Designing a minibinder against a DUF4157 domain-containing protein

The target was a DUF4157 domain-containing protein from Fulvivirgaceae.

Target sequence: MIPFQIATNKKLFGQYDGFSFFVFIFYWKGCKQKDEIINHELIHFYQQLEMLFIFHWLLYLLFYGIARLKGKDHMTAYYTIPFEKEAYAFEKDMQYTMHRKFFAWLRFV

Starting binder: SSSMSPEEMIEKAKELLEEAKENAKNDYDEDMIEMLEGMLEVAEKMKKNGDSEGMVRTLLIIVIGAMLVVLGAMRNR

All structures and changes in binding described here were predicted by computation, and none was measured.

1. The first mutant carried M32F in binder helix 2, where Met32 lay against the target's loop residue Phe13. M32F was expected to raise affinity for the target. Phe32 kept that contact, and the binder's Asp31 now also touched Phe13 and hydrogen-bonded to its backbone. A less flexible hydrophobic side chain may have helped seat the loop. This mutant became the template, the best design so far and the basis for further substitutions.

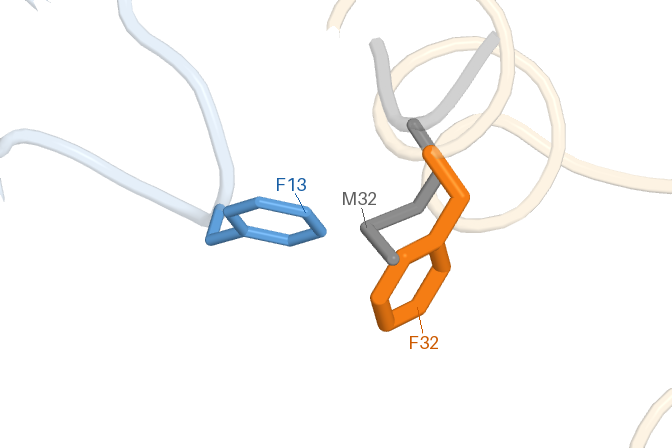
M32F beside target Phe13, with the old side chain in gray, the new one in orange and target residues in blue. The close-ups each come from a single predicted structure, whose polar contacts are dashed; the text counts only contacts that most of the models share.

2. M46A shortened a helix 2 methionine that touched Phe4 on a target strand. What it did, basically, was reduce predicted binding sharply. The mutant could not be placed reliably on the target and was dropped. Alanine was probably too short to cover the Phe4 ring.

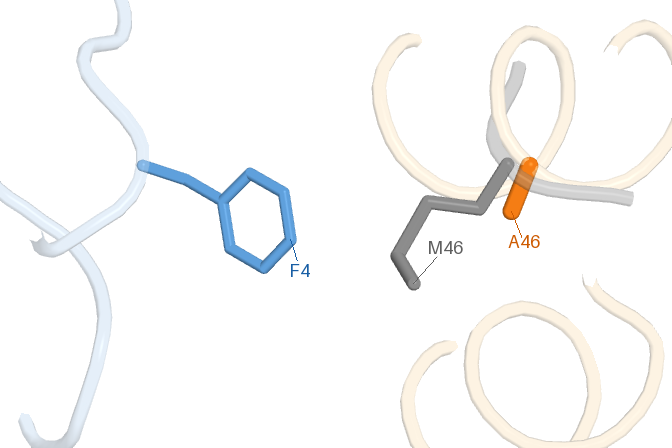
M46A near target Phe4.

3. D31V/M35I altered two helix 2 residues. Asp31 formed a salt bridge with target Lys10, touched Leu12 and Phe13, and hydrogen-bonded to the Phe13 backbone, while Met35 nestled among target Phe13, Phe19, Phe21 and Phe26. Predicted binding afterward was much weaker, with no trustworthy complex, so the template stayed. Valine cannot make aspartate's polar bonds, and branched isoleucine may have fitted poorly among the rings. Either could have been responsible.

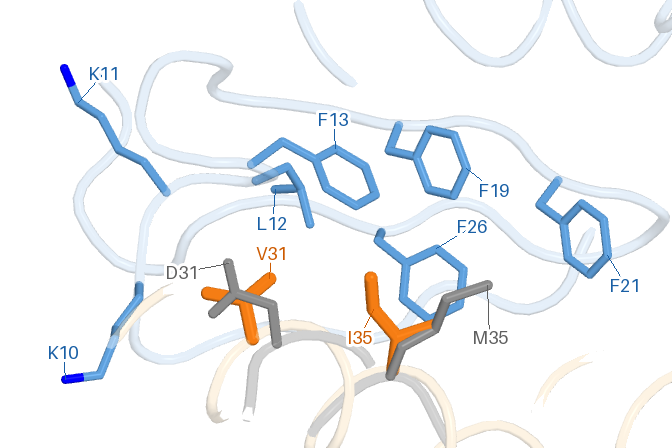
D31V/M35I with target Lys10, Leu12, Phe13, Phe19, Phe21 and Phe26.

4. The binder was next changed by V42I/M46L in helix 2. Val42 sat against the target's strand residues Phe4, Ile6 and Phe24, and Met46 against Phe4. What followed for predicted binding was severe impairment. No dependable binding position emerged, and neither substitution was kept. Both preserved hydrophobic character, which suggested that shape mattered in at least one of these places.

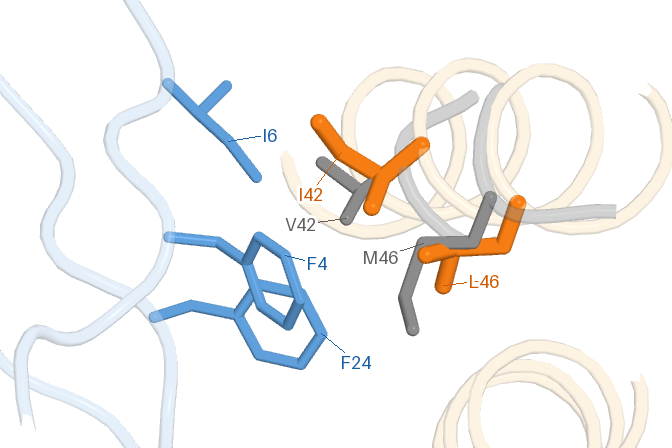
V42I/M46L with target Phe4, Ile6 and Phe24.

5. V42Y/I62F put rings in place of Val42, next to target Phe4, Ile6 and Phe24, and helix 3's Ile62, next to target Phe22. Against the template, the pair likely lost on binding by a wide margin and was set aside. Phe62 reached Phe21 and Phe24 as well as Phe22, but Tyr42 no longer met Phe24. The binder's Met39 traded target Phe21 for Ile6, and Met46 lost Phe4. The added bulk seemed to have disturbed the surrounding fit.

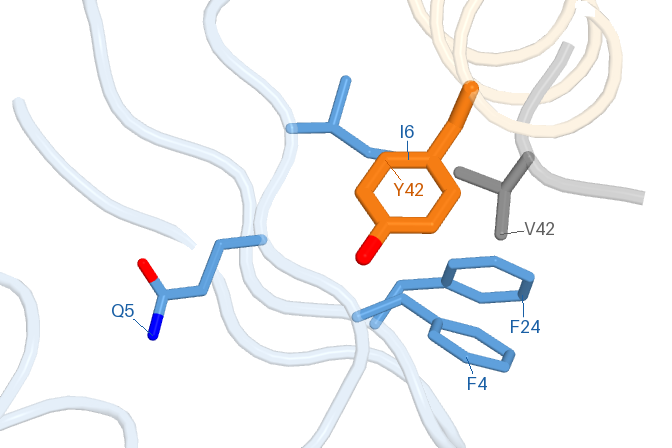
V42Y with target Phe4, Ile6 and Phe24.

6. M39Q replaced a helix 2 methionine in contact with the target's strand residues Phe21, Phe24 and Phe26. It was expected to lower affinity greatly, and the template stood. The modelled complex was too uncertain to interpret. Glutamine is close to methionine in length, but its amide needs hydrogen-bond partners, which a patch of phenylalanines probably could not supply.

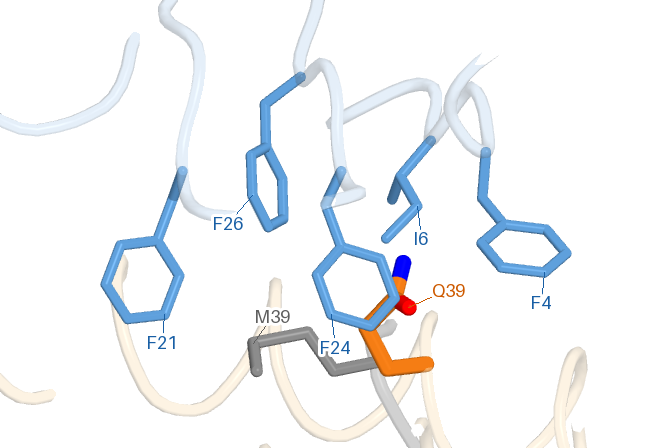
M39Q, overlaid on the template's pose, with target Phe21, Phe24 and Phe26.

7. M35Y changed only Met35, the binder residue surrounded by target Phe13, Phe19, Phe21 and Phe26. In essence, it cut predicted binding steeply. It gave no credible complex and was discarded. An aromatic pocket does not necessarily welcome another ring: methionine can bend to follow the available space, whereas tyrosine was probably too broad and rigid.

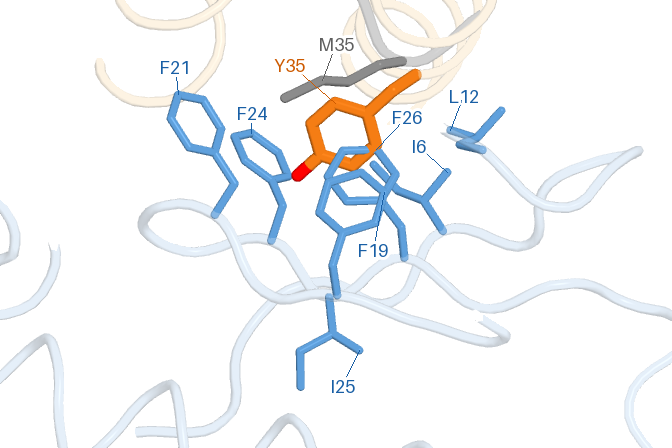
M35Y, overlaid on the template's pose, with target Leu12, Phe19, Phe21 and Phe26.

8. E41S/A73M changed Glu41 in binder helix 2 and Ala73 in helix 3, neither of which was in steady contact with the target. Predicted binding after these substitutions was stronger, and the mutant became the template. The new residues made no lasting target contact either, so the interface offered no explanation, and neither could be credited alone.

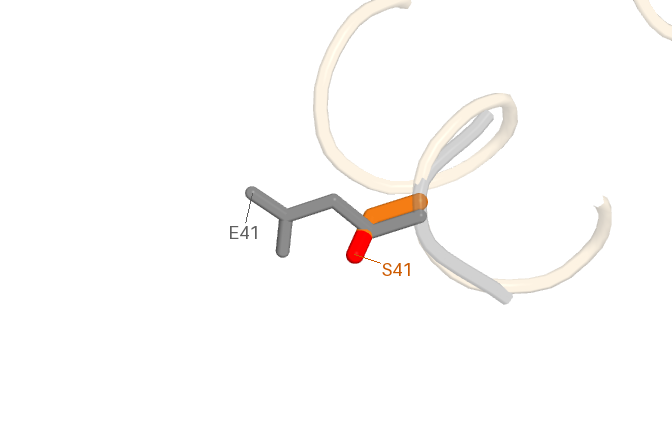
E41S, with no target residue near enough to be drawn.

9. The binder was then changed by Y28F/L59W. Tyr28 in helix 2 rested against target Phe13, and Leu59 in helix 3 against target Phe4 and Phe24. The predicted result was a major impairment of binding, with no reliable placement, and both were rejected. Tryptophan may have crowded the target's strands, although the loss of the tyrosine hydroxyl could also have contributed.

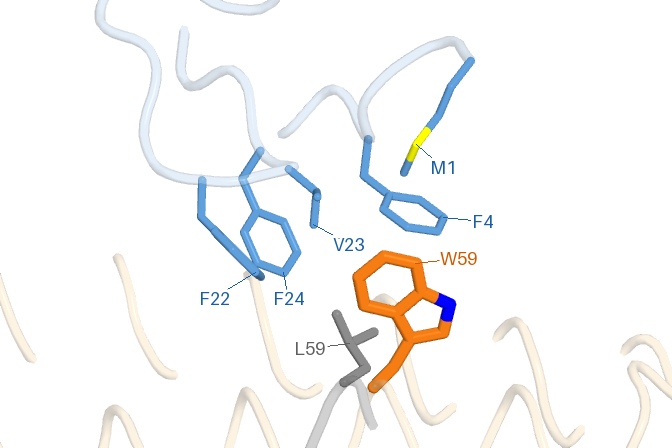
L59W with target Phe4, Phe22, Val23 and Phe24.

10. E30W/M39A enlarged the binder's Glu30, which only grazed target Lys10, and shrank Met39, which met target Phe21, Phe24 and Phe26. Against the template, this mutant likely lost heavily on binding, and it went no further. Trp30 still only brushed Lys10. Ala39 retained Phe24 alone, and the binder's Met35 lost Phe13. Emptying the space among the rings was the more plausible cause, though the substitutions were not separated.

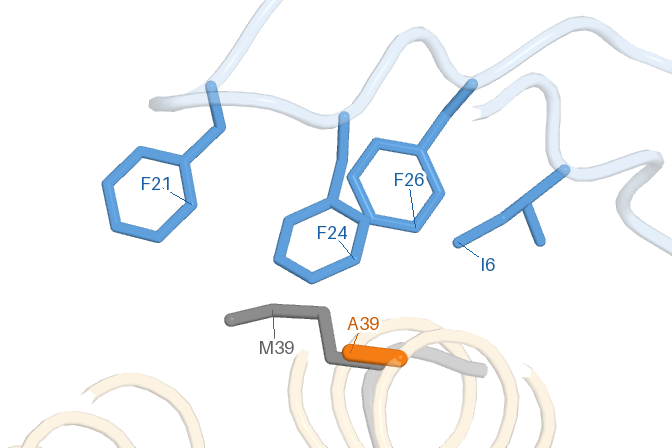
M39A with target Ile6, Phe21, Phe24 and Phe26.

11. A66S added a hydroxyl to a helix 3 alanine that lay against target Phe21. It was expected to raise affinity, and it joined the template. Ser66 made only marginal contact with Phe21 in this model, so the contacts did not account for the gain. A small polar side chain appeared to be acceptable beside this ring.

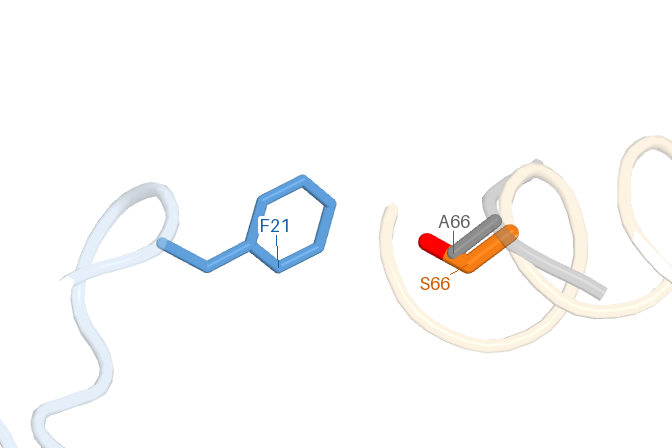
A66S beside target Phe21.

12. E34Y replaced a helix 2 glutamate that touched target Thr8, Asn9 and Leu12 and hydrogen-bonded to the Asn9 backbone. Put simply, it reduced predicted binding, and Glu34 stayed. Tyr34 kept the hydrogen bond and the contacts with Thr8 and Leu12, but leaned against Lys10 in place of Asn9. Glutamate's combination of reach and negative charge may have better suited this lysine-bearing loop.

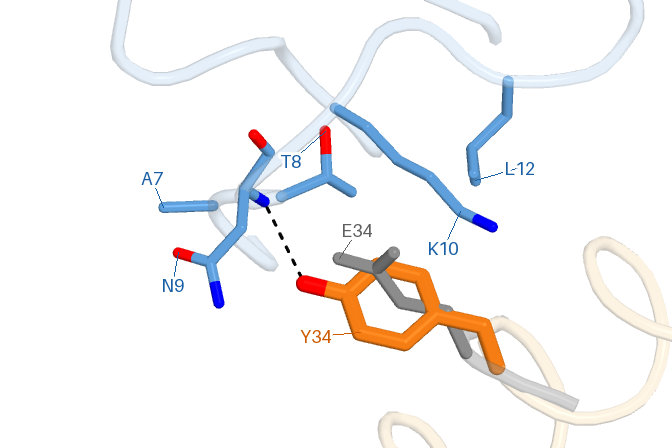
E34Y with target Thr8, Asn9, Lys10 and Leu12.

13. A20I/L59V enlarged Ala20 in binder helix 1, which had no steady target contact, and trimmed Leu59, which touched target Phe4 and Phe24. Computed binding afterward was stronger, and both substitutions entered the template. Val59 kept Phe24 but gave up Phe4, while Ile20 stayed clear of the interface. A smaller residue at 59 may have eased the fit, consistent with the L59W mutant, or Ile20 may have steadied the binder's fold.

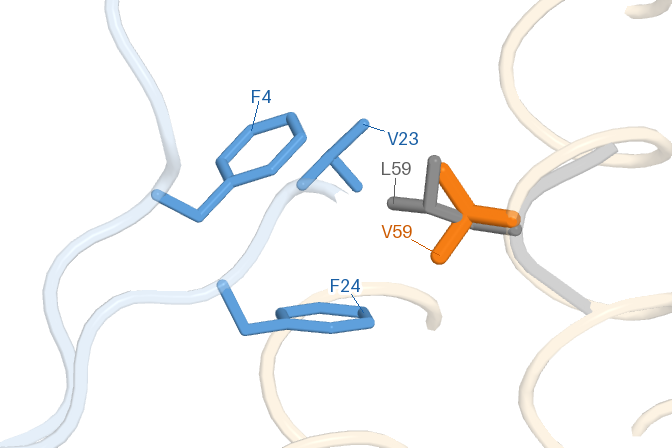
L59V with target Phe4, Val23 and Phe24.

14. Helix 2 was changed by E30D/E34R. Glu30 skimmed target Lys10, while Glu34 touched target Thr8 and Leu12 and hydrogen-bonded to the Asn9 backbone. A large impairment of predicted binding followed, with no convincing complex, and the template was retained. Arginine brought positive charge toward the target's Lys10 and Lys11, making repulsion a reasonable guess, though E30D might have shared the blame.

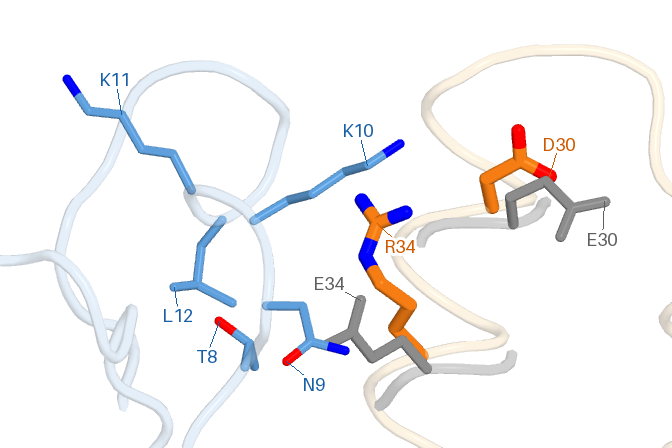
E30D/E34R with target Thr8, Asn9, Lys10, Lys11 and Leu12.

15. D31I/M35R returned to the binder's Asp31, bonded to target Lys10 and the Phe13 backbone, and Met35, in the target's phenylalanine pocket. The mutant likely fell far behind the template on binding. Its position on the target was unresolved, and it was not pursued. Isoleucine removed the polar anchor and arginine offered a charge to a greasy pocket, either of which could have been costly.

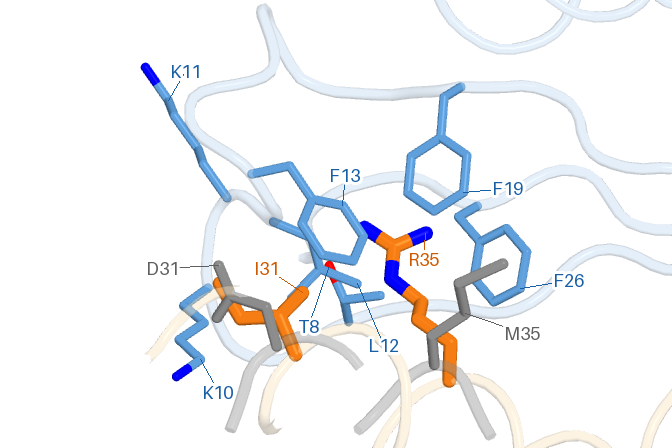
D31I/M35R, overlaid on the template's pose, with target Lys10, Leu12, Phe13, Phe19 and Phe26.

16. F32L swapped the binder ring next to target Phe13 for an aliphatic side chain. It was expected to leave affinity about intact, and the template kept Phe32. Leu32 still lay against Phe13. The earlier gain over methionine therefore probably did not depend on ring stacking, since another hydrophobic residue with limited flexibility served about as well.

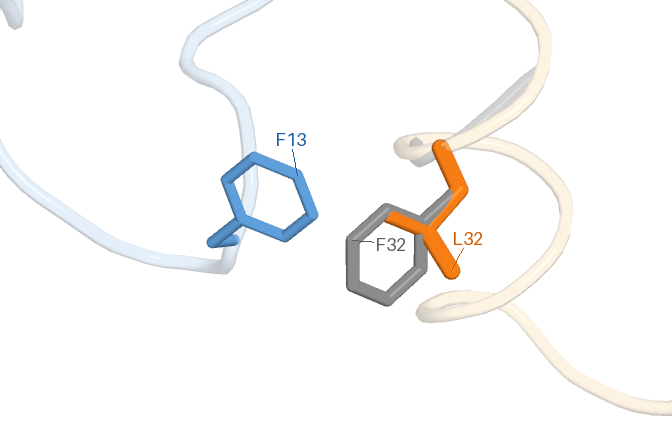
F32L beside target Phe13.

17. D31V/M35W again replaced Asp31, the binder's link to target Lys10 and Phe13, this time with tryptophan taking Met35's place among target Phe13, Phe19, Phe21 and Phe26. What this did was reduce predicted binding drastically. No reliable complex was found, and the template was unchanged. Like tyrosine, tryptophan was probably too bulky here, and the loss of Asp31's polar bonds may have added to the damage.

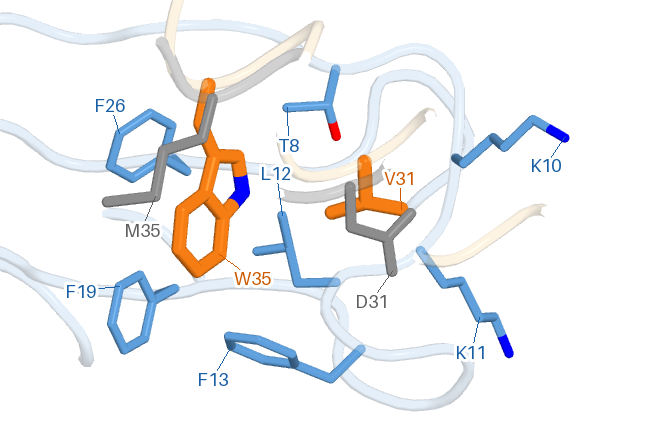
D31V/M35W with target Lys10, Leu12, Phe13, Phe19 and Phe26.

18. Y28Q/E34D changed the binder's Tyr28, against target Phe13, and Glu34, which touched target Thr8 and Leu12 and bonded to the Asn9 backbone. Predicted binding afterward was far weaker, and the pair was left out. Gln28 still met Phe13, and Asp34 kept the hydrogen bond but lost Thr8 and Leu12. The binder's Asp31 also lost Leu12, while Met35 exchanged Phe21 for Leu12. Aspartate may have been too short despite its charge, or glutamine a poor cover for Phe13.

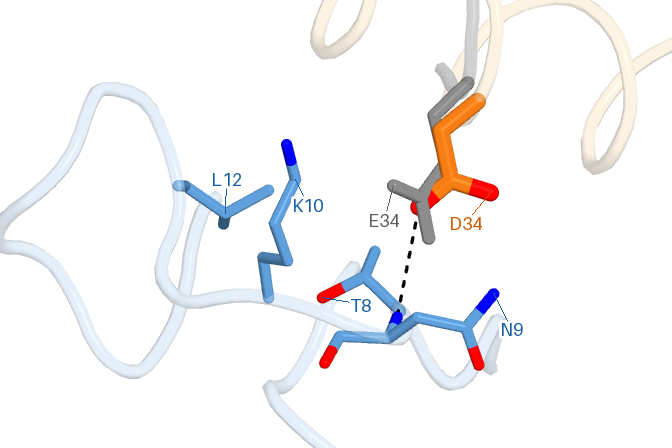
E34D with target Thr8, Asn9, Lys10 and Leu12.

The best design overall was mutant 13, carrying A20I/M32F/E41S/L59V/A66S/A73M. Its modelled interface was confident, and it was predicted to bind far better than the starting design.

Final binder: SSSMSPEEMIEKAKELLEEIKENAKNDYDEDFIEMLEGMLSVAEKMKKNGDSEGMVRTVLIIVIGSMLVVLGMMRNR

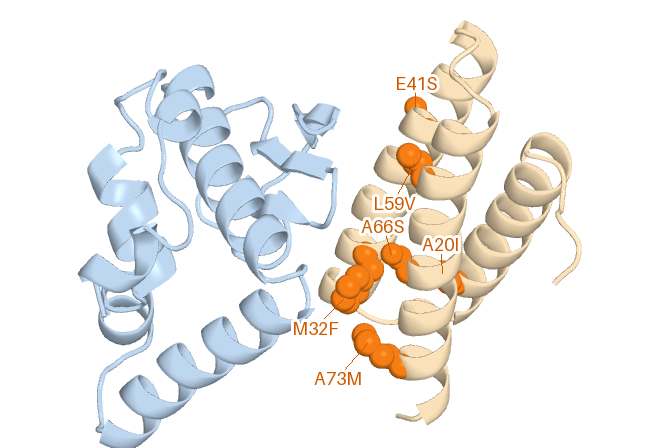
The final complex, with the target in pale blue, the binder in pale orange and side chains that differ from the start as orange spheres.

The predictions favored a hydrophobic stripe along binder helix 2, closely fitted to the target's phenylalanines. Flexible Met35 and Met39 filled the region around target Phe19, Phe21, Phe24 and Phe26, while compact Val42 and long Met46 covered the Phe4 end. Every mutant that altered this stripe fared much worse. Single substitutions argued specifically against tyrosine at 35, glutamine at 39 and alanine at 46.

At the target's Thr8 to Phe13 loop, the predictions favored acidic Asp31 for Lys10 and the Phe13 backbone, Glu34 for the Asn9 backbone, and Tyr28 with phenylalanine or leucine at 32 to cover Phe13. The case for Tyr28 and Asp31 was less direct, since neither was changed alone. On binder helix 3, they favored modest side chains: Val59 against target Phe24, Ile62 against Phe22 and Ser66 beside Phe21. The changes to avoid, judging partly from paired substitutions, were large rings at 35, 42, 59 or 62, polar groups at 35 or 39, and loss of the acids facing the loop.